Designing a minibinder against a cupin domain-containing protein

The target is a cupin domain-containing protein from unclassified Halobacteriales.

Target sequence: MSEQASTPQIRRVEDIEYESVGAADGMEKGVLVGEEHGAPNLAIRRFTLAPGGSVPRHTNEIEHEQYVLEGEYVVGIDDTEYTVSAGDTLHIPAGVVHWYRNEGDEQGAFLCAVPTGDDEIKLVE

Starting binder sequence: QNKPYAGLSPEYAAQLKQEKREFNQMARRMTQEMYQKLKALKGSGDEEGAREQYEKMKRELRKMSDYANENWSPEALAAKAAAAQ

Predicted starting complex, target first:
Amino acid sequence: MSEQASTPQIRRVEDIEYESVGAADGMEKGVLVGEEHGAPNLAIRRFTLAPGGSVPRHTNEIEHEQYVLEGEYVVGIDDTEYTVSAGDTLHIPAGVVHWYRNEGDEQGAFLCAVPTGDDEIKLVE
Amino acid sequence: QNKPYAGLSPEYAAQLKQEKREFNQMARRMTQEMYQKLKALKGSGDEEGAREQYEKMKRELRKMSDYANENWSPEALAAKAAAAQ
Repeated sequence: MSEQASTPQIRRVEDIEYESVGAADGMEKGVLVGEEHGAPNLAIRRFTLAPGGSVPRHTNEIEHEQYVLEGEYVVGIDDTEYTVSAGDTLHIPAGVVHWYRNEGDEQGAFLCAVPTGDDEIKLVE
Repeated sequence: QNKPYAGLSPEYAAQLKQEKREFNQMARRMTQEMYQKLKALKGSGDEEGAREQYEKMKRELRKMSDYANENWSPEALAAKAAAAQ
């Protein structure tokens, strides 16, 4: 266990490592702060969705709360597609099918708050 | 369940995670470069160039996703774990 797990954390923007989300085209995820940084209960993640990017239909076992940071893109939830933009907030209930498409020419981005622990993505296609 | 590496030795799992981090860093740089080029083309009024760049971005994003899935999807990691036994 690192000494940092017991120490308050300031996570600098330039130190956030982003990784491609394998189930998606053009989505990157950065864990801003989470379990590996000593936060035992909650993680805050920032996701980006490149122009032309998409996430296929899937479900999660837990609910997701999201705040749109930038861009304008489509979010599908259940049987309905919504256009969301910066400043919008989303609640995606546990087990509900959802997907994303960025048909615009600007990057989309959102924060996502979740409990720490296992969260399995289940593709529905 | 976030246990895609559970069937692998700690050393092998660490290697695969390091390779994934390196791929992600490269993919991020490439995506950012393509996005900046798209913005520059739109900013200059080159609408045809912007459309071509957008289609190129979609192709390159798919290639990156395919490569990542081939190497680090739960299915790919499970296959590596089975082969290591």

However plausible they look, the structures and binding effects described here are computed predictions, not measurements.

1. Is the binder replacement K58T neutral for binding, with the starting design as the baseline? Result: No, it is predicted to be detrimental. K58, on the binder's second helix, rests against target G52, and with threonine there the binder cannot be placed reliably. A short, branched side chain may fail to reach the glycine, and it also suits a helix less well.

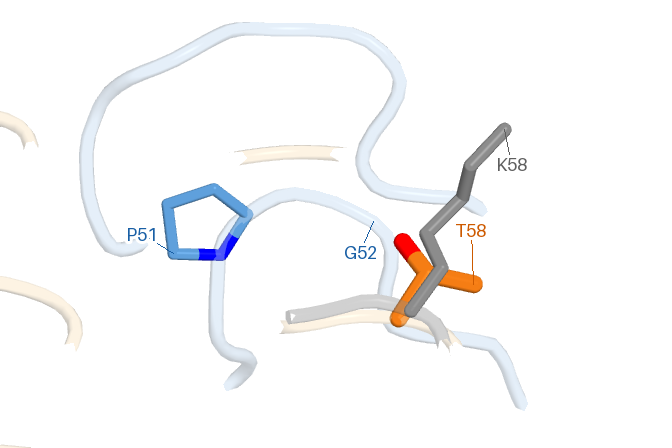
K58T is overlaid on the earlier pose beside target P51 and G52, with the old side chain gray, the new one orange and target residues blue. Here and below, any dashes link polar atoms that lie close in one sampled model; the description keeps to bonds found in a majority of the models.

2. What does A68N do to affinity for the target? Result: It raises predicted affinity greatly, and this variant becomes the baseline. A68, on the binder's second helix, has no steady contact, while asparagine just grazes the target loop at S20, V21 and G22. An amide could suit the exposed backbone there, though such light contact hardly explains so large a gain.

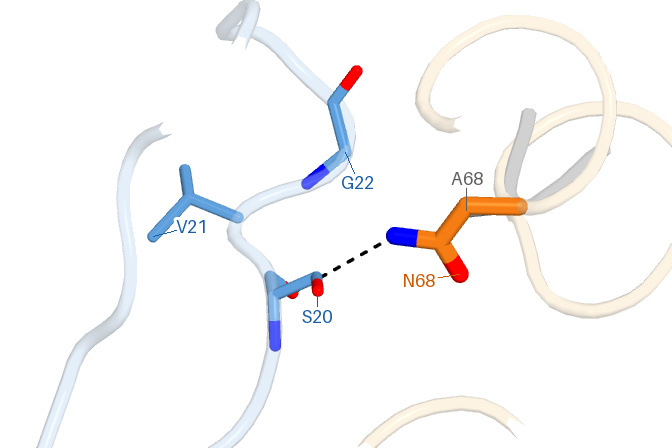
A68N is shown with target S20, V21 and G22.

3. Would the K42E variant bind more weakly than the baseline, or more strongly? Result: Far more weakly, by prediction. K42, on the binder's first helix, lies against target D105, and the variant has no dependable binding position. Glutamate probably turns a charge attraction into repulsion.

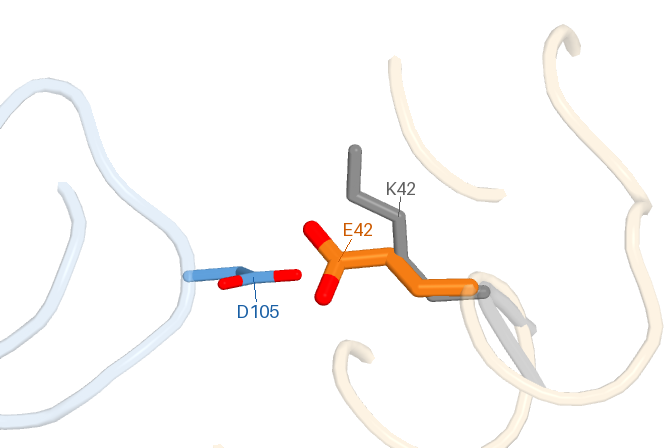
K42E is overlaid on the earlier pose beside target D105.

4. Is R62V a neutral change as far as binding goes? Result: No, it is computed to be very harmful. R62, on the binder's second helix, touches target D25 and forms a salt bridge with it. Valine leaves the docking uncertain, presumably because it has neither the charge nor the length to engage that aspartate.

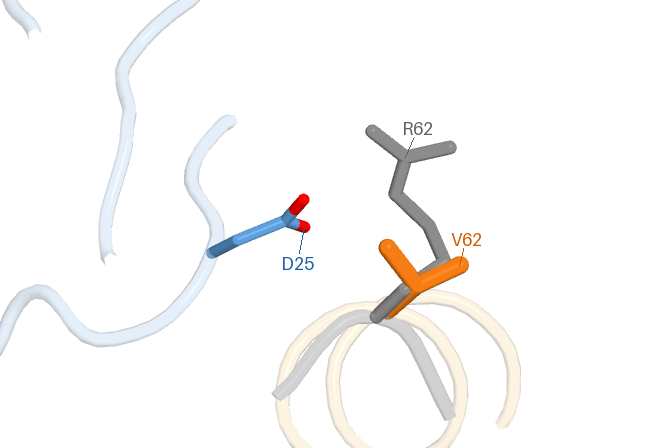
R62V is overlaid on the earlier pose beside target D25.

5. How does L38M affect affinity? Result: It lowers predicted affinity. At this first-helix position, both side chains contact target P51 and D105. Elsewhere, binder S65 gains a hydrogen bond to the backbone of target G22, while binder Y35 stops packing against target Q107. Flexible methionine may fit less snugly than leucine, but the contacts give no clear cause.

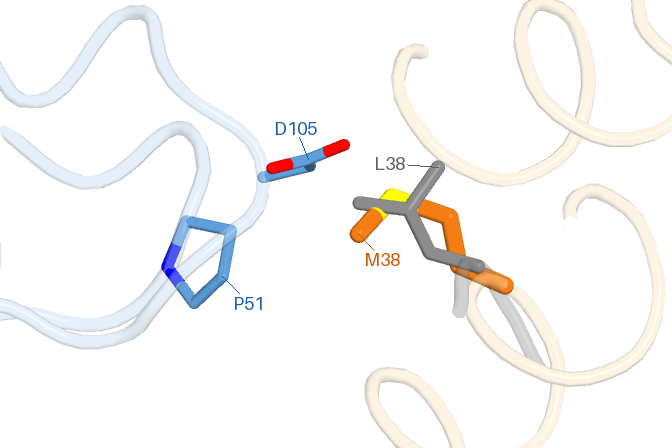
L38M is shown with target P51 and D105.

6. Would the K42A variant hold the target more loosely than the baseline, or more tightly? Result: Much more loosely, according to the prediction. Alanine removes the binder lysine that meets target D105, and no convincing complex emerges. Since alanine introduces no repulsion, losing the lysine's reach or charge seems damaging in itself.

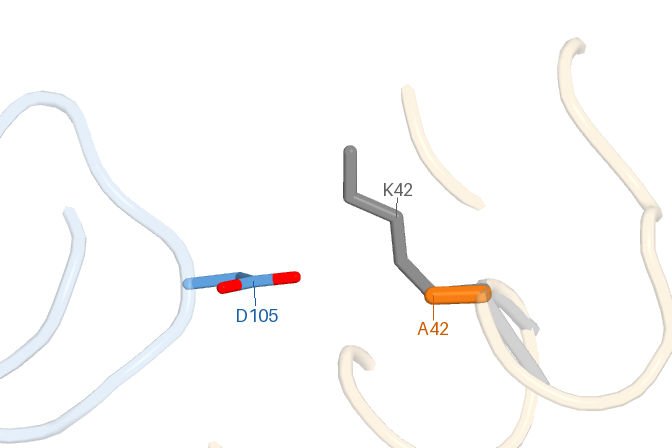
K42A is overlaid on the earlier pose beside target D105.

7. Is K58M neutral for binding? Result: No, it is predicted to be strongly detrimental. Methionine is nearly as long as the binder lysine that leans on target G52, yet the variant finds no reliable placement. Length alone therefore looks insufficient. Positive charge may matter near this acidic surface, although binder K58 shows no salt bridge.

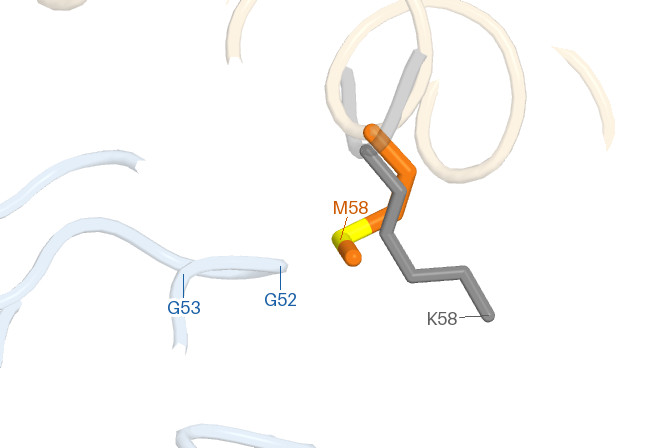
K58M is overlaid on the earlier pose beside target G52 and G53.

8. What does L61R do to affinity? Result: It lowers computed affinity sharply. L61, on the binder's second helix, sits against target D25 and G26, and with arginine the binding arrangement is unresolved. Despite the nearby aspartate, this spot may be too enclosed for a charged group that needs water around it.

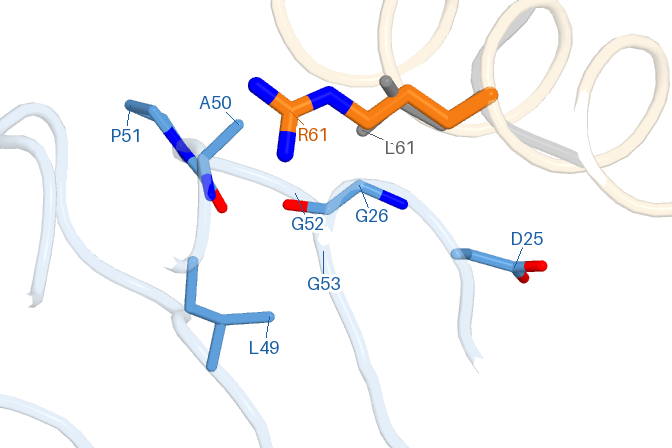
L61R is overlaid on the earlier pose beside target D25, G26 and L49 through G53.

9. Would the Y54F variant bind more weakly than the baseline, or more strongly? Result: More strongly, by prediction, so Y54F joins A68N in the baseline. On the binder's second helix, either ring lies against target P51, G52 and E103, but phenylalanine gives up a hydrogen bond to the backbone of target N102. That bond may not repay the cost of stripping water from tyrosine's hydroxyl.

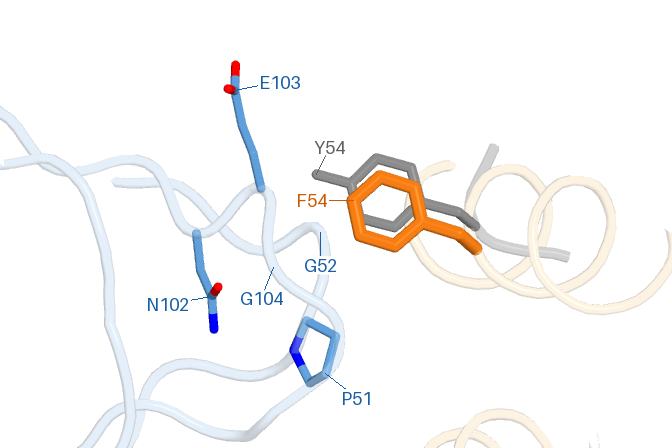
Y54F is shown with target P51, G52, N102, E103 and G104.

10. With binder F54 in place, is L61R a neutral change? Result: No, it is again predicted to be very harmful. Binder L61 now contacts target A50 as well as D25 and G26, whereas the arginine variant cannot be docked with confidence. The repeat suggests a mismatch at position 61 itself, whichever ring occupies binder position 54.

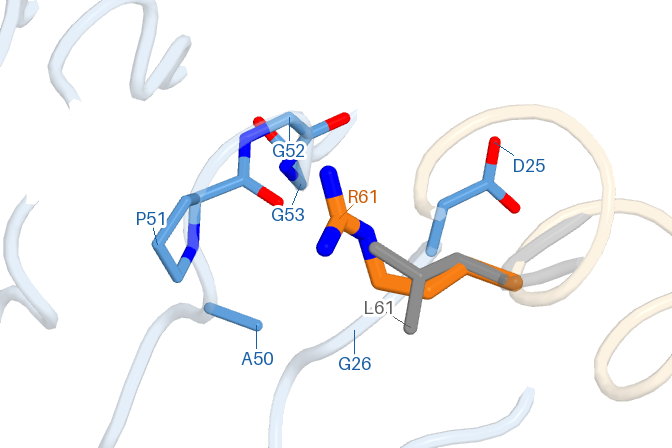
L61R is overlaid on the earlier pose beside target D25, G26 and A50 through G53.

11. What happens to affinity with K42L? Result: Predicted affinity falls steeply. In this baseline, binder K42 both touches target D105 and forms a salt bridge with it, and leucine leaves no trustworthy pose. Taken with the glutamate and alanine variants, this suggests that hydrocarbon bulk cannot stand in for the positive charge.

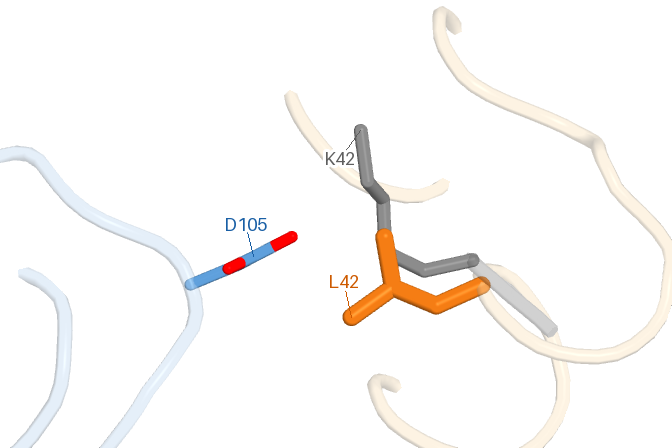
K42L is overlaid on the earlier pose beside target D105.

12. Would the T31V variant be a weaker binder than the baseline, or a stronger one? Result: It is expected to be far weaker. At this first-helix position, threonine and valine both only brush target A50, and binder N24 even gains a hydrogen bond to target S20. The replacement trades a hydroxyl for a methyl group, but the contacts do not explain the loss.

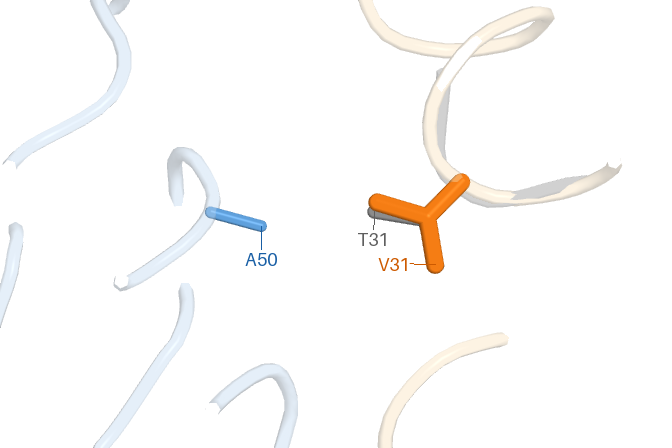
T31V is shown with target A50.

13. Is L61Y neutral as far as binding goes? Result: No, it is predicted to be beneficial and is carried into the baseline. Tyrosine keeps leucine's contacts with target D25, G26 and A50, extends over P51, G52 and G53, and hydrogen-bonds to the P51 backbone. Elsewhere, binder K20 gains a salt bridge with target E19 and binder N68 a hydrogen bond to the backbone of target S20, while binder R62 and S65 lose their packing against target D25. Glycines leave the backbone accessible, which probably suits a flat, uncharged ring with a polar tip better than it suits arginine.

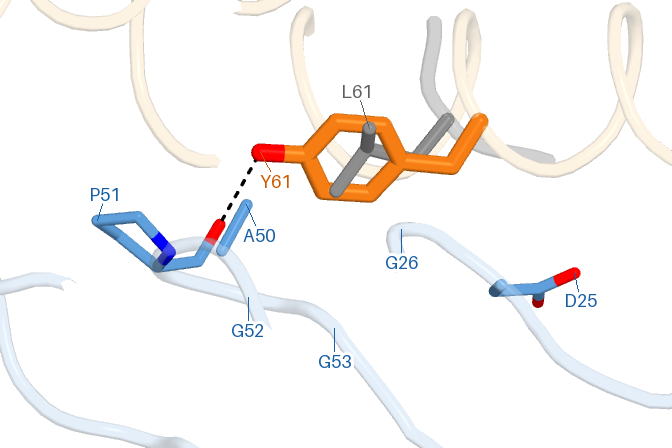
L61Y is shown with target D25, G26 and A50 through G53.

14. What does N69D do to affinity for the target? Result: It lowers modelled affinity. N69, on the binder's second helix, touches target G22 and hydrogen-bonds to its backbone, while aspartate makes no lasting contact. Binder S65 picks up a bond to that glycine's backbone, but binder N68 loses its bond to target S20. Aspartate lacks the amide's hydrogen-bond donor, and its charge may be unwelcome near this acidic target.

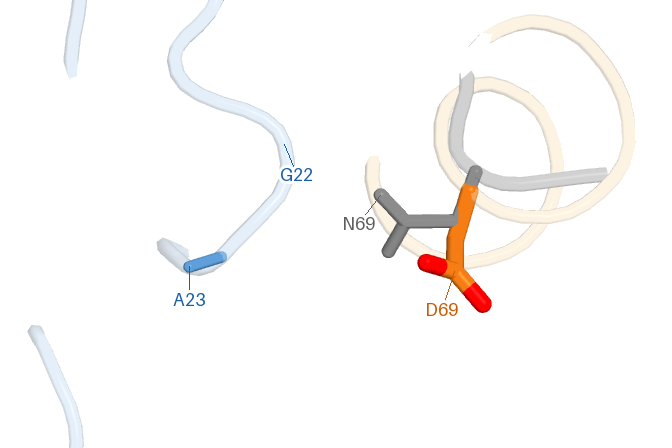
N69D is shown with target G22 and A23.

15. Would the L38F variant bind more weakly than the baseline, or more strongly? Result: Probably neither, as predicted binding is roughly equal, and the binder keeps L38. Phenylalanine retains the contact with target D105 but loses P51. Binder Y35 also loses its packing against target E106 and Q107 and its bond to the Q107 backbone. In exchange, binder R21 meets target E17 and binder K39 forms a salt bridge with target E106, so gains and losses may cancel.

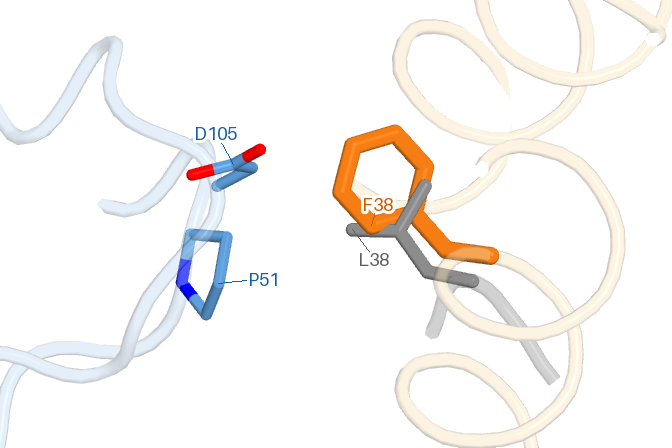
L38F is shown with target P51 and D105.

16. Is K58Y a neutral change for binding? Result: No, it is computed to be highly detrimental. Once tyrosine replaces the binder lysine beside target G52, the complex has no well-defined arrangement. Small, long and aromatic uncharged replacements all fare worse here, which points to a need for lysine's combination of reach and charge.

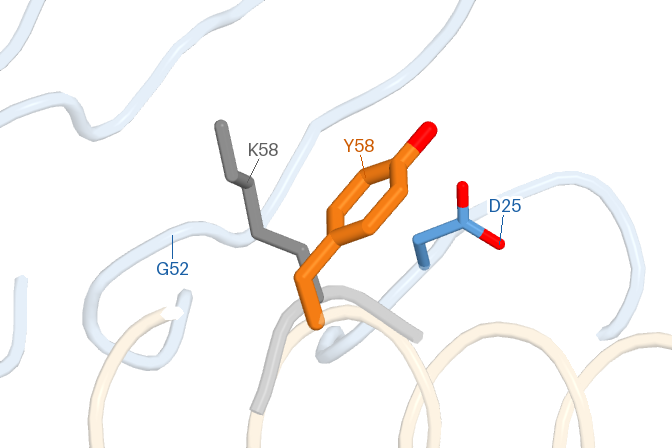
K58Y is shown with target D25 and G52.

17. How does R21K affect affinity? Result: It leaves predicted affinity about unchanged, and the baseline keeps R21. From the binder's first helix, either side chain only skims target E17. Exchanging one positive residue for another at the edge of the interface plausibly matters little.

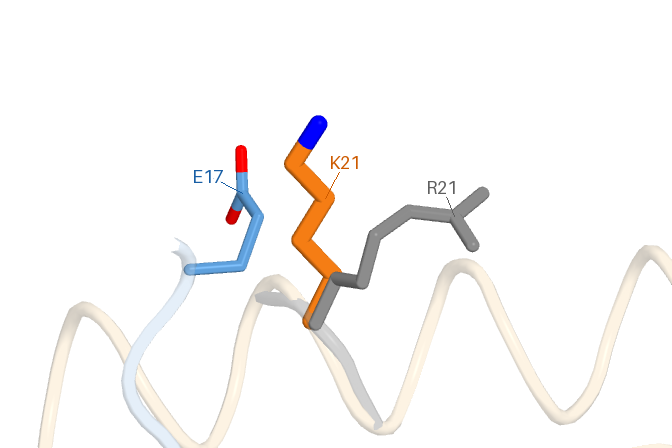
R21K is shown with target E17.

The best design carries A68N+Y54F+L61Y and is predicted to bind far better than the starting design, with a confidently modelled interface.

Final binder sequence: QNKPYAGLSPEYAAQLKQEKREFNQMARRMTQEMYQKLKALKGSGDEEGAREQFEKMKREYRKMSDYNNENWSPEALAAKAAAAQ

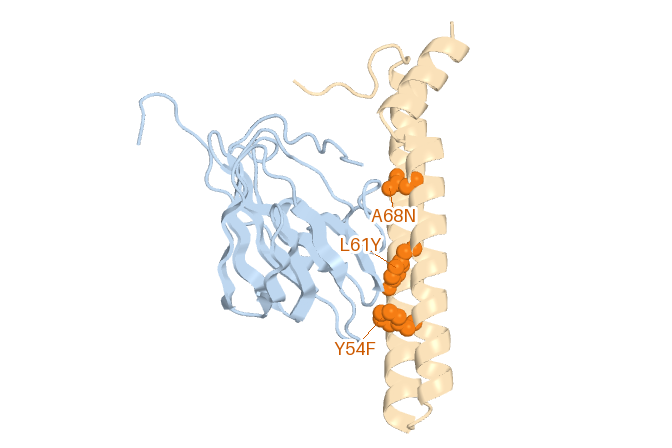
The whole final complex is shown with the target pale blue, the binder pale orange and the side chains of A68N+Y54F+L61Y as orange spheres.

The predictions favor aromatic rings over the target's P51 and G52: phenylalanine at binder position 54, and tyrosine at 61, where it can also bond to the backbone. Binder Y35, L38 and M57 complete the packing around that proline. Around this patch, they favor long, positive side chains, with binder K42 facing target D105, binder R62 facing target D25 and binder K58 beside target G52. Binder K20 and R28 form further salt bridges with target E19 and E28, though no variant tests them.

Along the target loop from S20 to D25, the predictions favor neutral polar groups that can bond to the backbone, notably binder N68 and N69, accompanied by the untested N24 and S65. They argue against removing the positive charge at binder positions 42, 58 or 62, and against arginine at 61, aspartate at 69, methionine at 38 and valine at 31.